The binder covers a mixed surface on the [ribosomal protein bS18]-alanine N-acetyltransferase from Idiomarina. A helix and neighboring strands of the target present nonpolar and aromatic side chains, and the site extends over loops bearing serines, threonines and charged residues.

Target sequence: MNVNVERAQLSDLDNLVRLERATFNYSCISRRSFKHLISSATAYCWVVRDGNRLLGYALVLTRKNSSVWRLYSIAVAPEARGKGIGQKLMDELISCARKSQAKALSLEVKSDNKAAIAWYQDCGFETIDVLANYYDDSSDGLKMRFTFDPESP

Starting design, a 75-residue minibinder: MTRLERLIRRLERLLKKYGYDDEESRKFVEEMRRKGADGKNYQEYKKELFFFFYYYIDMNPEFQDELFKLFDGDD

The predicted pose of the binder on its target:
Amino acid sequence: MNVNVERAQLSDLDNLVRLERATFNYSCISRRSFKHLISSATAYCWVVRDGNRLLGYALVLTRKNSSVWRLYSIAVAPEARGKGIGQKLMDELISCARKSQAKALSLEVKSDNKAAIAWYQDCGFETIDVLANYYDDSSDGLKMRFTFDPESP
Amino acid sequence: MTRLERLIRRLERLLKKYGYDDEESRKFVEEMRRKGADGKNYQEYKKELFFFFYYYIDMNPEFQDELFKLFDGDD
């Protein structure tokens, strides 16, 4: 099966909410927020679908007066793991950011999520800050950043 | 004063500055204030507040900058 990364549509809304709730056991992006983000001029919400099934999504927030894009969420459905869906999403968001001349992408991740940290490192992200007691369970967060080469288009 | 109450007071001033303190916005802010009054789950309520007011972010670039500064700081 061939699956492509596409911009989310309002028809994806129910599936986005469902995947969000199935993936995160803490603050989830609400249905209302997803609906607005899909239509926003300053957010990118990408999805990968297989027919009517949502295999994964990524959400990147941008703002007009900053060259640092924020990878806010990325999730892959459990049944779609090991099929390169997360990498497809990551490649697309990095490509989009580079074409838009962003200087960096940043993200925050729980310090005990070793698998995600390792994956972000493999993608080219580096830890740039430790956010002490950042999460509500008092666990630390890491701020990680992918920096684009200033001489690269 | 809790971290959440400090955030909410700064947010309320920002909303008034731009005229985004409508009835629905005030009700939502009060709901978050009530839920977070015990000082627990700060990051959860902070995230809810941010995304509720993200609605306005495309309407006004100055509001966009100030909202991000308030919640995430400068880059």

At the start, the binder's third helix lies across the target's Leu37, Leu61 and Tyr72. The loop after that helix meets the target's Ser40, Ala41 and Thr42, while the fourth helix runs past the target's Arg63 and Arg70.

All structures and binding outcomes here are computed, and none is measured. Each candidate is made from, and compared with, the best design so far, called the reference.

## Candidate 1: F51L

In the computational screen, F51L is predicted to leave binding about the same. Phe51, on the binder's third helix, rests against the target's Ser33, Leu37, Leu61 and Tyr72. Leucine keeps Leu37 and Tyr72 and trades the other two for Ile29, which suggests that this patch does not require an aromatic ring. The starting design remains the reference.

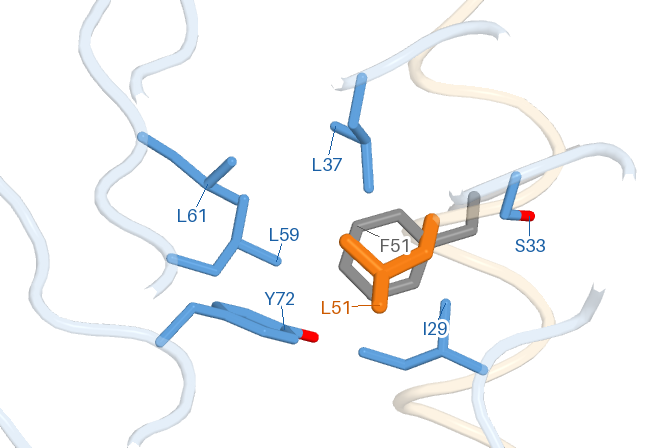
F51L, with the old side chain in gray, the new one in orange, and target residues including Ile29, Leu37, Leu61 and Tyr72 in blue. Each close-up shows one of several predicted models, with close polar atoms joined by dashes; only those that persist from model to model count as bonds in the text.

## Candidate 2: Y54F

Carrying Y54F, the binder is expected to bind much as the reference does. Removing the hydroxyl from this third-helix residue costs a hydrogen bond to the target's Thr42, but the ring still lies against Leu37, Ala43 and Leu61 and now touches Ser40. The ring seems to matter more than the hydroxyl in this setting. Tyr54 stays.

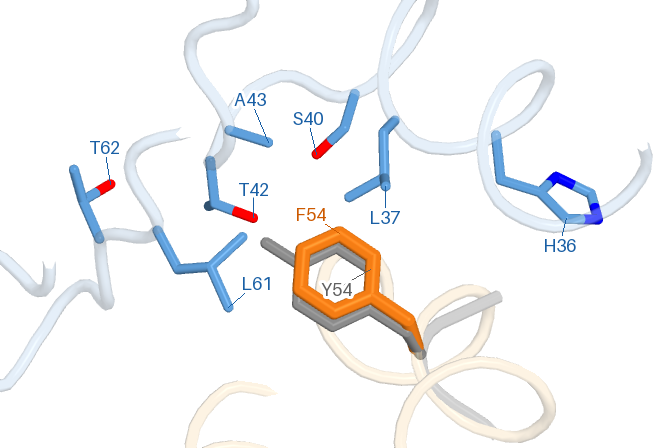
Y54F beside the target's Leu37, Ser40, Thr42, Ala43 and Leu61.

## Candidate 3: F50Y+D65Y

With F50Y+D65Y, predicted binding ends up worse. In the reference, Phe50 on the third helix contacts the target's Leu61, and Asp65 on the fourth hydrogen-bonds to the target's Asn65. The pair adds a hydroxyl at a nonpolar contact and replaces a small acid with a bulky ring. Either could be unfavorable, but the complex cannot be modelled reliably enough to say, and neither mutation is kept.

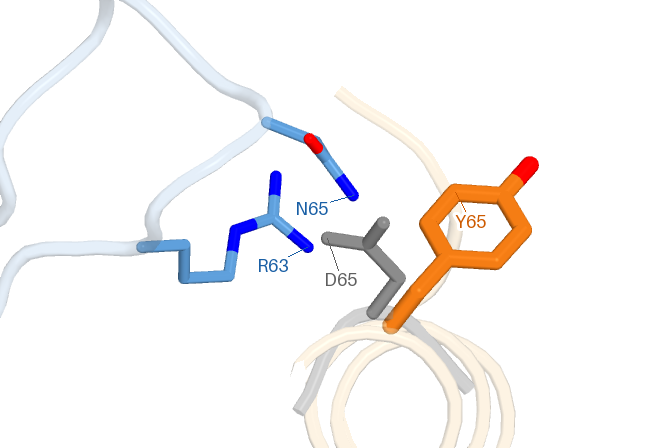
D65Y near the target's Arg63 and Asn65.

## Candidate 4: D72E

The mutation evaluated is D72E, and the result is a binder predicted to be tighter than the reference. Both acids at this fourth-helix position form a salt bridge with the target's Arg70, although glutamate also comes close to the like charge of the target's Glu108.

Elsewhere, binder Arg3 and Asp65 gain salt bridges to target Asp136 and Arg63, respectively, and some backbone hydrogen bonds come and go. The extra methylene may let the binder settle differently while keeping hold of Arg70. This candidate becomes the reference.

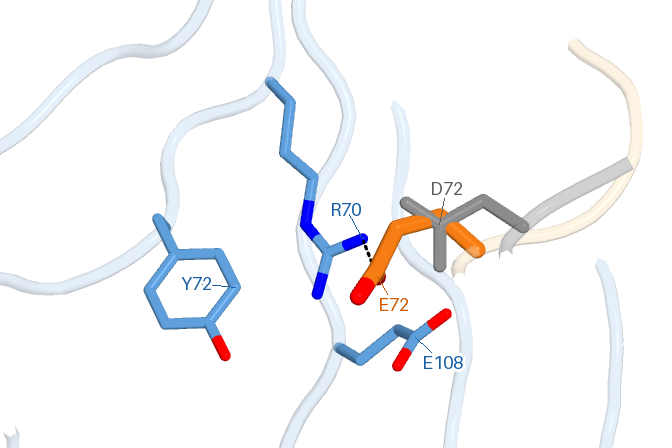
D72E with the target's Arg70, Tyr72 and Glu108.

## Candidate 5: D58E

The modelled outcome of D58E is a complex about as stable as before. Asp58, in the loop after the binder's third helix, hydrogen-bonds to the target's Ser40. Glutamate keeps that bond and reaches the backbone of the target's Ala41, while binder Tyr54 gains a bond to the backbone of target Thr42. These additions bring no clear benefit, and the reference is unchanged.

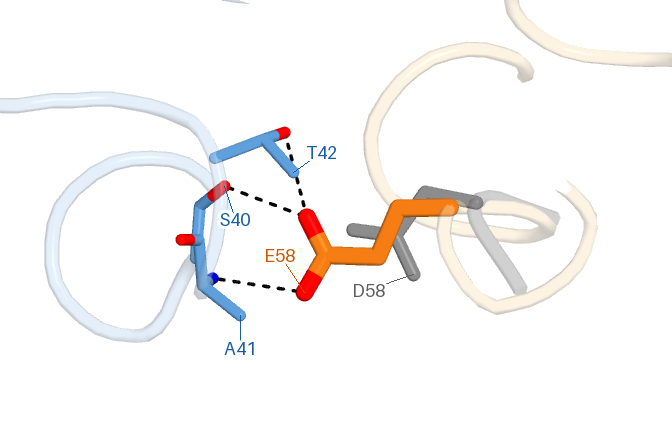
D58E at the target's Ser40, Ala41 and Thr42.

## Candidate 6: F51D

In the screen, F51D is predicted to weaken binding greatly. It removes the ring that sits among the target's Ser33, Leu37, Leu61 and Tyr72, and no dependable bound arrangement emerges. A short, charged side chain would probably fill this largely nonpolar site poorly and pay a high price for shedding its water. The mutation is dropped.

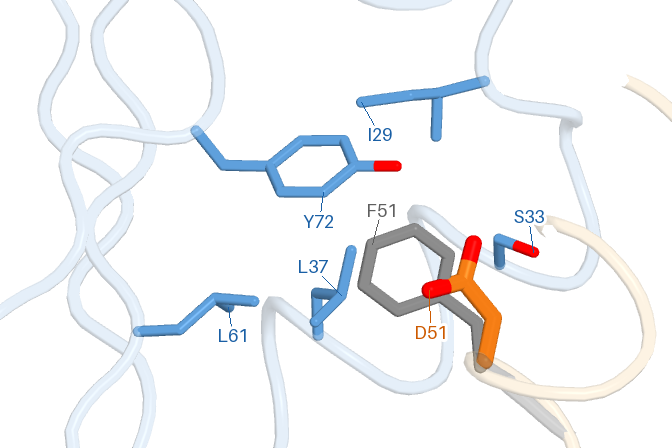
F51D laid onto the earlier design's pose, among the target's Ile29, Ser33, Leu37, Leu61 and Tyr72.

## Candidate 7: F63A+D75E

Carrying F63A+D75E, the binder is predicted to be far stronger than the reference. Position 63, in the binder's fourth helix, makes no lasting target contact as either residue. At the binder's C-terminus, Asp75 has a salt bridge to the target's Arg63, a hydrogen bond to Ser66 and a contact with Val68, whereas Glu75 only grazes Arg63.

These local changes do not explain the gain. Farther away, binder Glu31 gains a salt bridge to target Arg32 and binder Lys47 a hydrogen bond to target Ser27, so the binder may sit somewhat differently. Neither mutation can be credited alone, and both pass into the new reference.

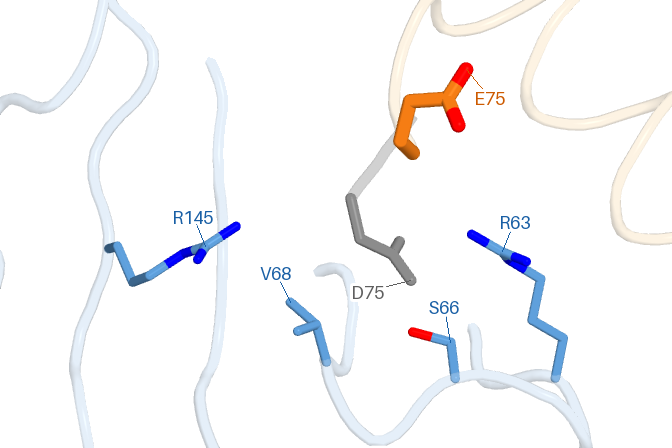
D75E with the target's Arg63, Ser66, Val68 and Arg145.

## Candidate 8: D58E

As for D58E on this reference, the binder ends up with better predicted binding. Here Asp58 only brushes the target's Ser40, Ala41 and Thr42. Glutamate hydrogen-bonds to the side chains of Ser40 and Thr42 and to the backbone of Ala41 and Thr42.

Hydroxyls and backbone amides are good partners for a carboxylate, and the longer side chain appears to close a gap. In candidate 5, aspartate already had a bond to this loop, which may be why the same mutation made little difference there. Glu58 is carried forward.

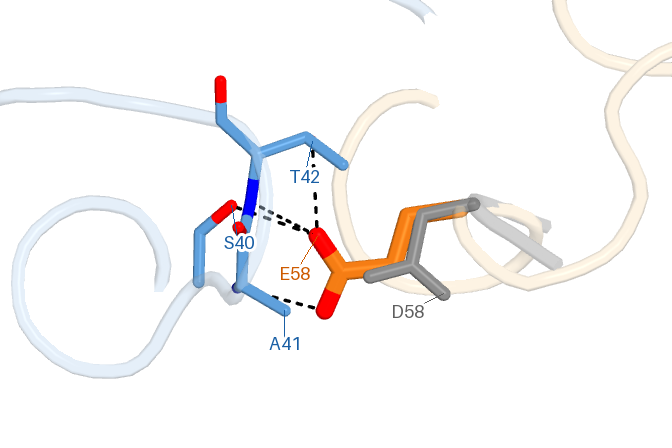
D58E alongside the target's Ser40, Ala41 and Thr42.

## Candidate 9: F28Q+E72T

The pair evaluated is F28Q+E72T, and the resulting binder is computed to be about as tight as the reference. Phe28, on the binder's second helix, leans on the target's Arg32, which glutamine hardly reaches. Binder Thr72 still touches target Arg70 but cannot form the salt bridge.

New salt bridges may offset these losses: binder Glu48 pairs with target Arg32, and binder Asp74 with target Arg70 and Lys143. Neither mutation is retained.

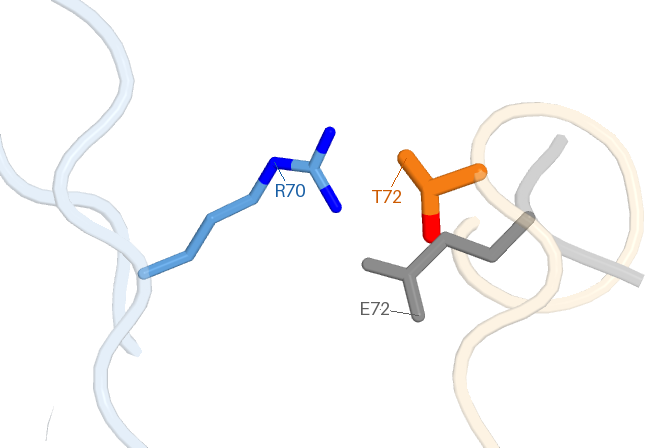
E72T next to the target's Arg70.

## Candidate 10: F68L

The predicted outcome of F68L is a less stable complex. Both side chains lie against the target's Arg63 from the binder's fourth helix, but leucine lacks the flat aromatic face that can favor contact with arginine. Binder Tyr54 also loses its contact with target Leu37 and its bond to the Ala43 backbone, and binder Asp65 loses its bond to target Asn65. The ring may therefore help seat the surrounding interface. Phe68 stays.

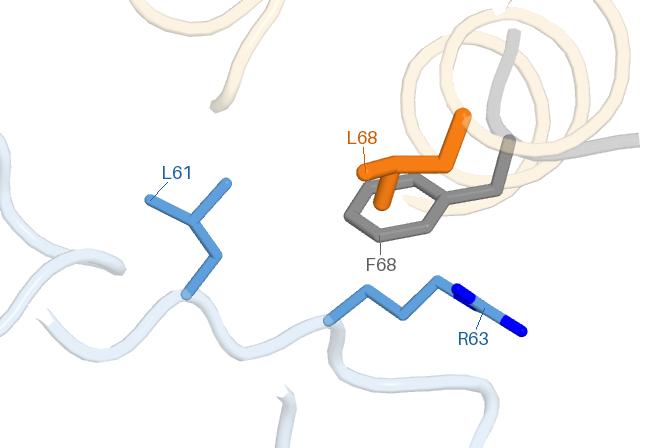
F68L beside the target's Leu61 and Arg63.

## Candidate 11: E58R

In the screen, E58R is predicted to weaken binding sharply. The hydrogen bonds from binder Glu58 to the target's Ser40, Ala41 and Thr42 disappear, and arginine finds no stable partner on the target. As a long, positive hydrogen-bond donor, it is presumably a poor match for a loop that offers donors of its own. The reference keeps Glu58.

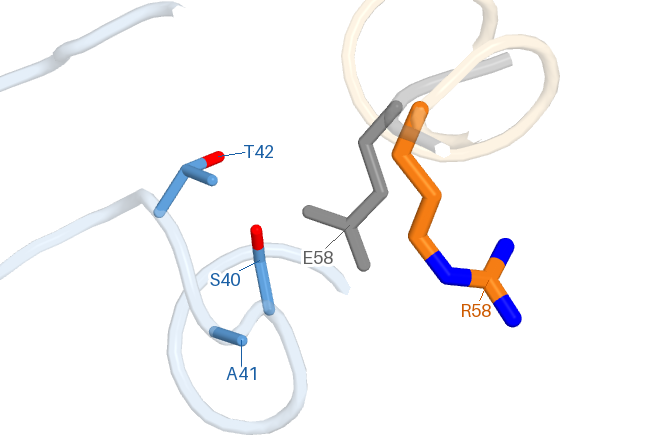
E58R with the target's Ser40, Ala41 and Thr42.

## Candidate 12: Y55I

Carrying Y55I, the binder is expected to be weaker than the reference. Tyr55, on the third helix, spreads over the target's His36, Ser39 and Ser40. Isoleucine keeps His36 and adds Leu37 but loses both serines, and the binder's neighboring Phe52 and Glu58 also lose packing. A compact, branched side chain seems unable to cover what the broad ring does, and Tyr55 is retained.

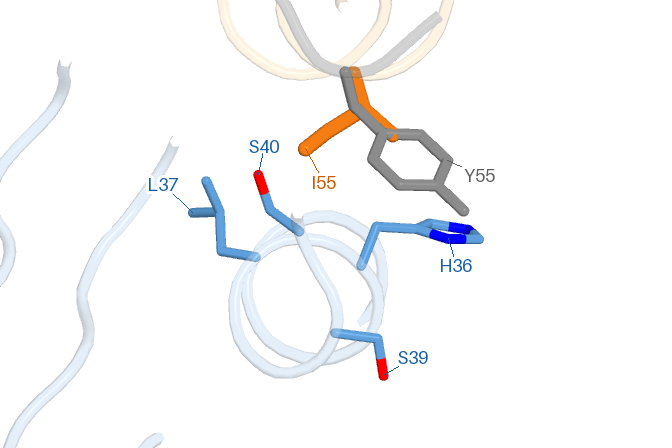
Y55I against the target's His36, Leu37, Ser39 and Ser40.

## Candidate 13: Y54V+F68D

With Y54V+F68D, modelled binding ends up far worse. In the reference, binder Tyr54 nestles among the target's Leu37, Thr42, Ala43 and Leu61, with hydrogen bonds to Thr42, Ala43 and Thr62. Valine loses all of this and merely skims the target's Arg63. Binder Asp68 stays against Arg63 and gains a salt bridge to it.

Emptying the tyrosine's site is a plausible cause, but candidate 10 suggests that removing the ring at position 68 carries a cost too. The two effects cannot be separated, and the pair is dropped.

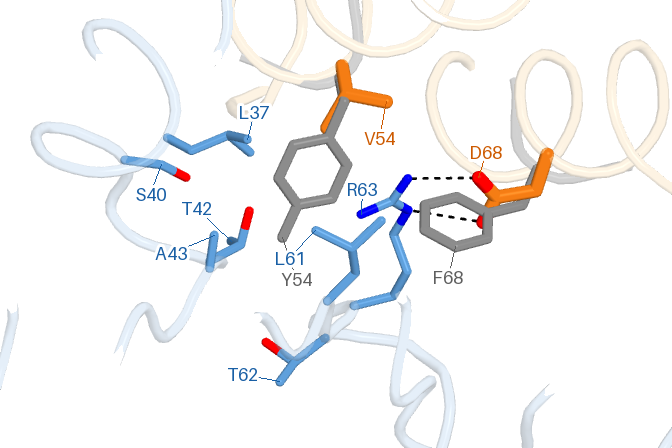
Y54V+F68D among the target's Leu37, Thr42, Ala43, Leu61, Thr62 and Arg63.

## Candidate 14: E58T

The mutation evaluated is E58T, and it gives a binder predicted to be looser than the reference. Threonine holds a hydrogen bond to the target's Thr42 but no longer engages Ser40 or Ala41. Being short and neutral, it probably cannot span the loop as glutamate does. Glu58 remains.

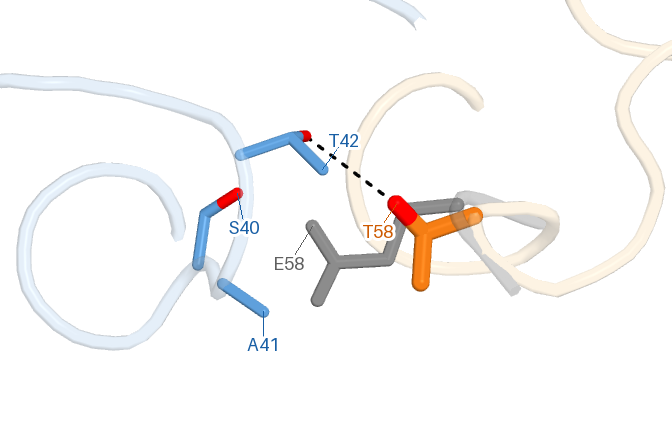
E58T near the target's Ser40, Ala41 and Thr42.

## Candidate 15: F51Y

The computed outcome of F51Y is a complex of essentially unchanged stability. Tyrosine touches the same target residues as phenylalanine does in this reference: Ile29, Ser33, Leu37, Leu59, Leu61 and Tyr72. The added hydroxyl makes no hydrogen bond to the target, and binder Lys47 loses contact with target Tyr72. The site appears to tolerate a neutral polar tip on a hydrophobic ring, but the mutation is not adopted.

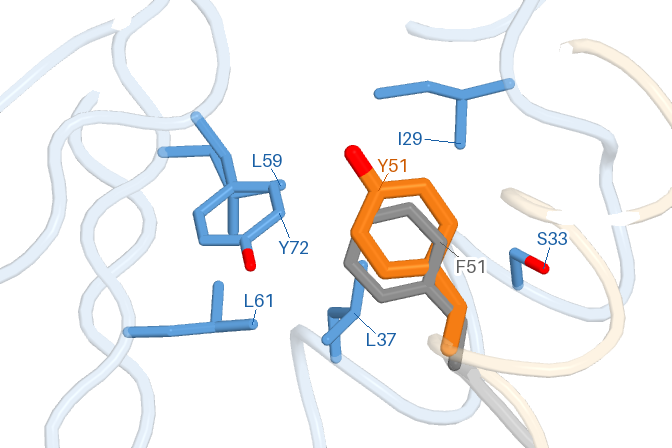
F51Y among the target's Ile29, Ser33, Leu37, Leu59, Leu61 and Tyr72.

## Candidate 16: F51L

Screened on this reference, F51L is predicted to strengthen binding. Leucine keeps the target's Ile29, Ser33, Leu37 and Tyr72 while giving up Leu59 and Leu61. Along the same helix, binder Glu44 gains contact with target Ser27, and binder Glu48 meets target Ser30 and hydrogen-bonds to its backbone.

The smaller side chain may let this part of the helix settle closer to the target. The same mutation was neutral in candidate 1, so its benefit seems to depend on those adopted since. Leu51 is kept.

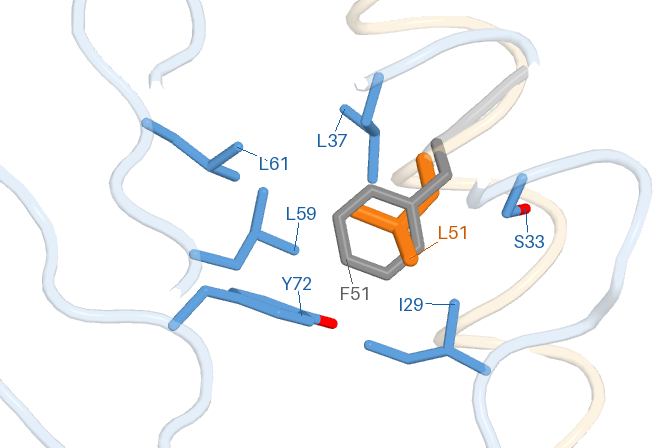
F51L with the target's Ile29, Ser33, Leu37, Leu59, Leu61 and Tyr72.

## What the predictions favor

The best design overall is candidate 16, which carries F51L+D58E+F63A+D72E+D75E and is predicted to bind far better than the start, with a confidently modelled interface.

Final sequence: MTRLERLIRRLERLLKKYGYDDEESRKFVEEMRRKGADGKNYQEYKKELFLFFYYYIEMNPEAQDELFKLFEGDE

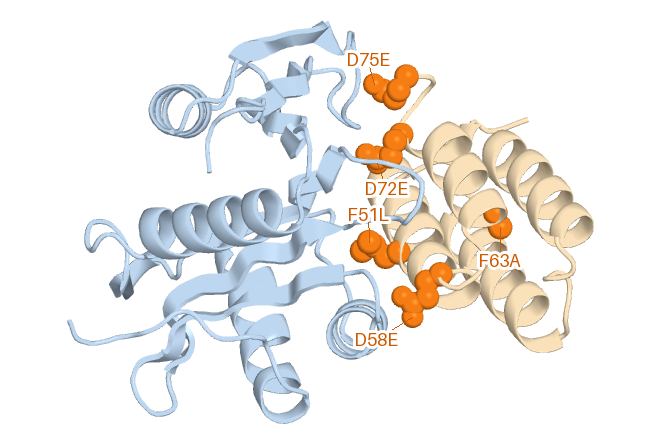
The whole final complex, with the target in pale blue, the binder in pale orange and the side chains that differ from the start as orange spheres.

The predictions favor a hydrophobic face on the binder's third helix, laid over the target's Leu37, Leu61 and Tyr72. Binder position 51 accepts leucine, phenylalanine or tyrosine, with leucine ahead in the final setting. Aromatic rings are favored at binder position 55, over target His36, and at 68, against target Arg63. A ring probably matters at 54 as well, though it was only removed alongside another mutation.

Around that core, the predictions favor acids with enough reach: glutamate at binder position 58 for the target's Ser40 to Thr42 loop, and glutamate over aspartate at 72 for the target's Arg70. Binder Ala63 and Glu75 are supported only as a pair. The changes to avoid in the binder are an acid at 51, arginine or threonine at 58, smaller aliphatic residues in place of the rings at 55 and 68, and the pairs F50Y+D65Y and Y54V+F68D.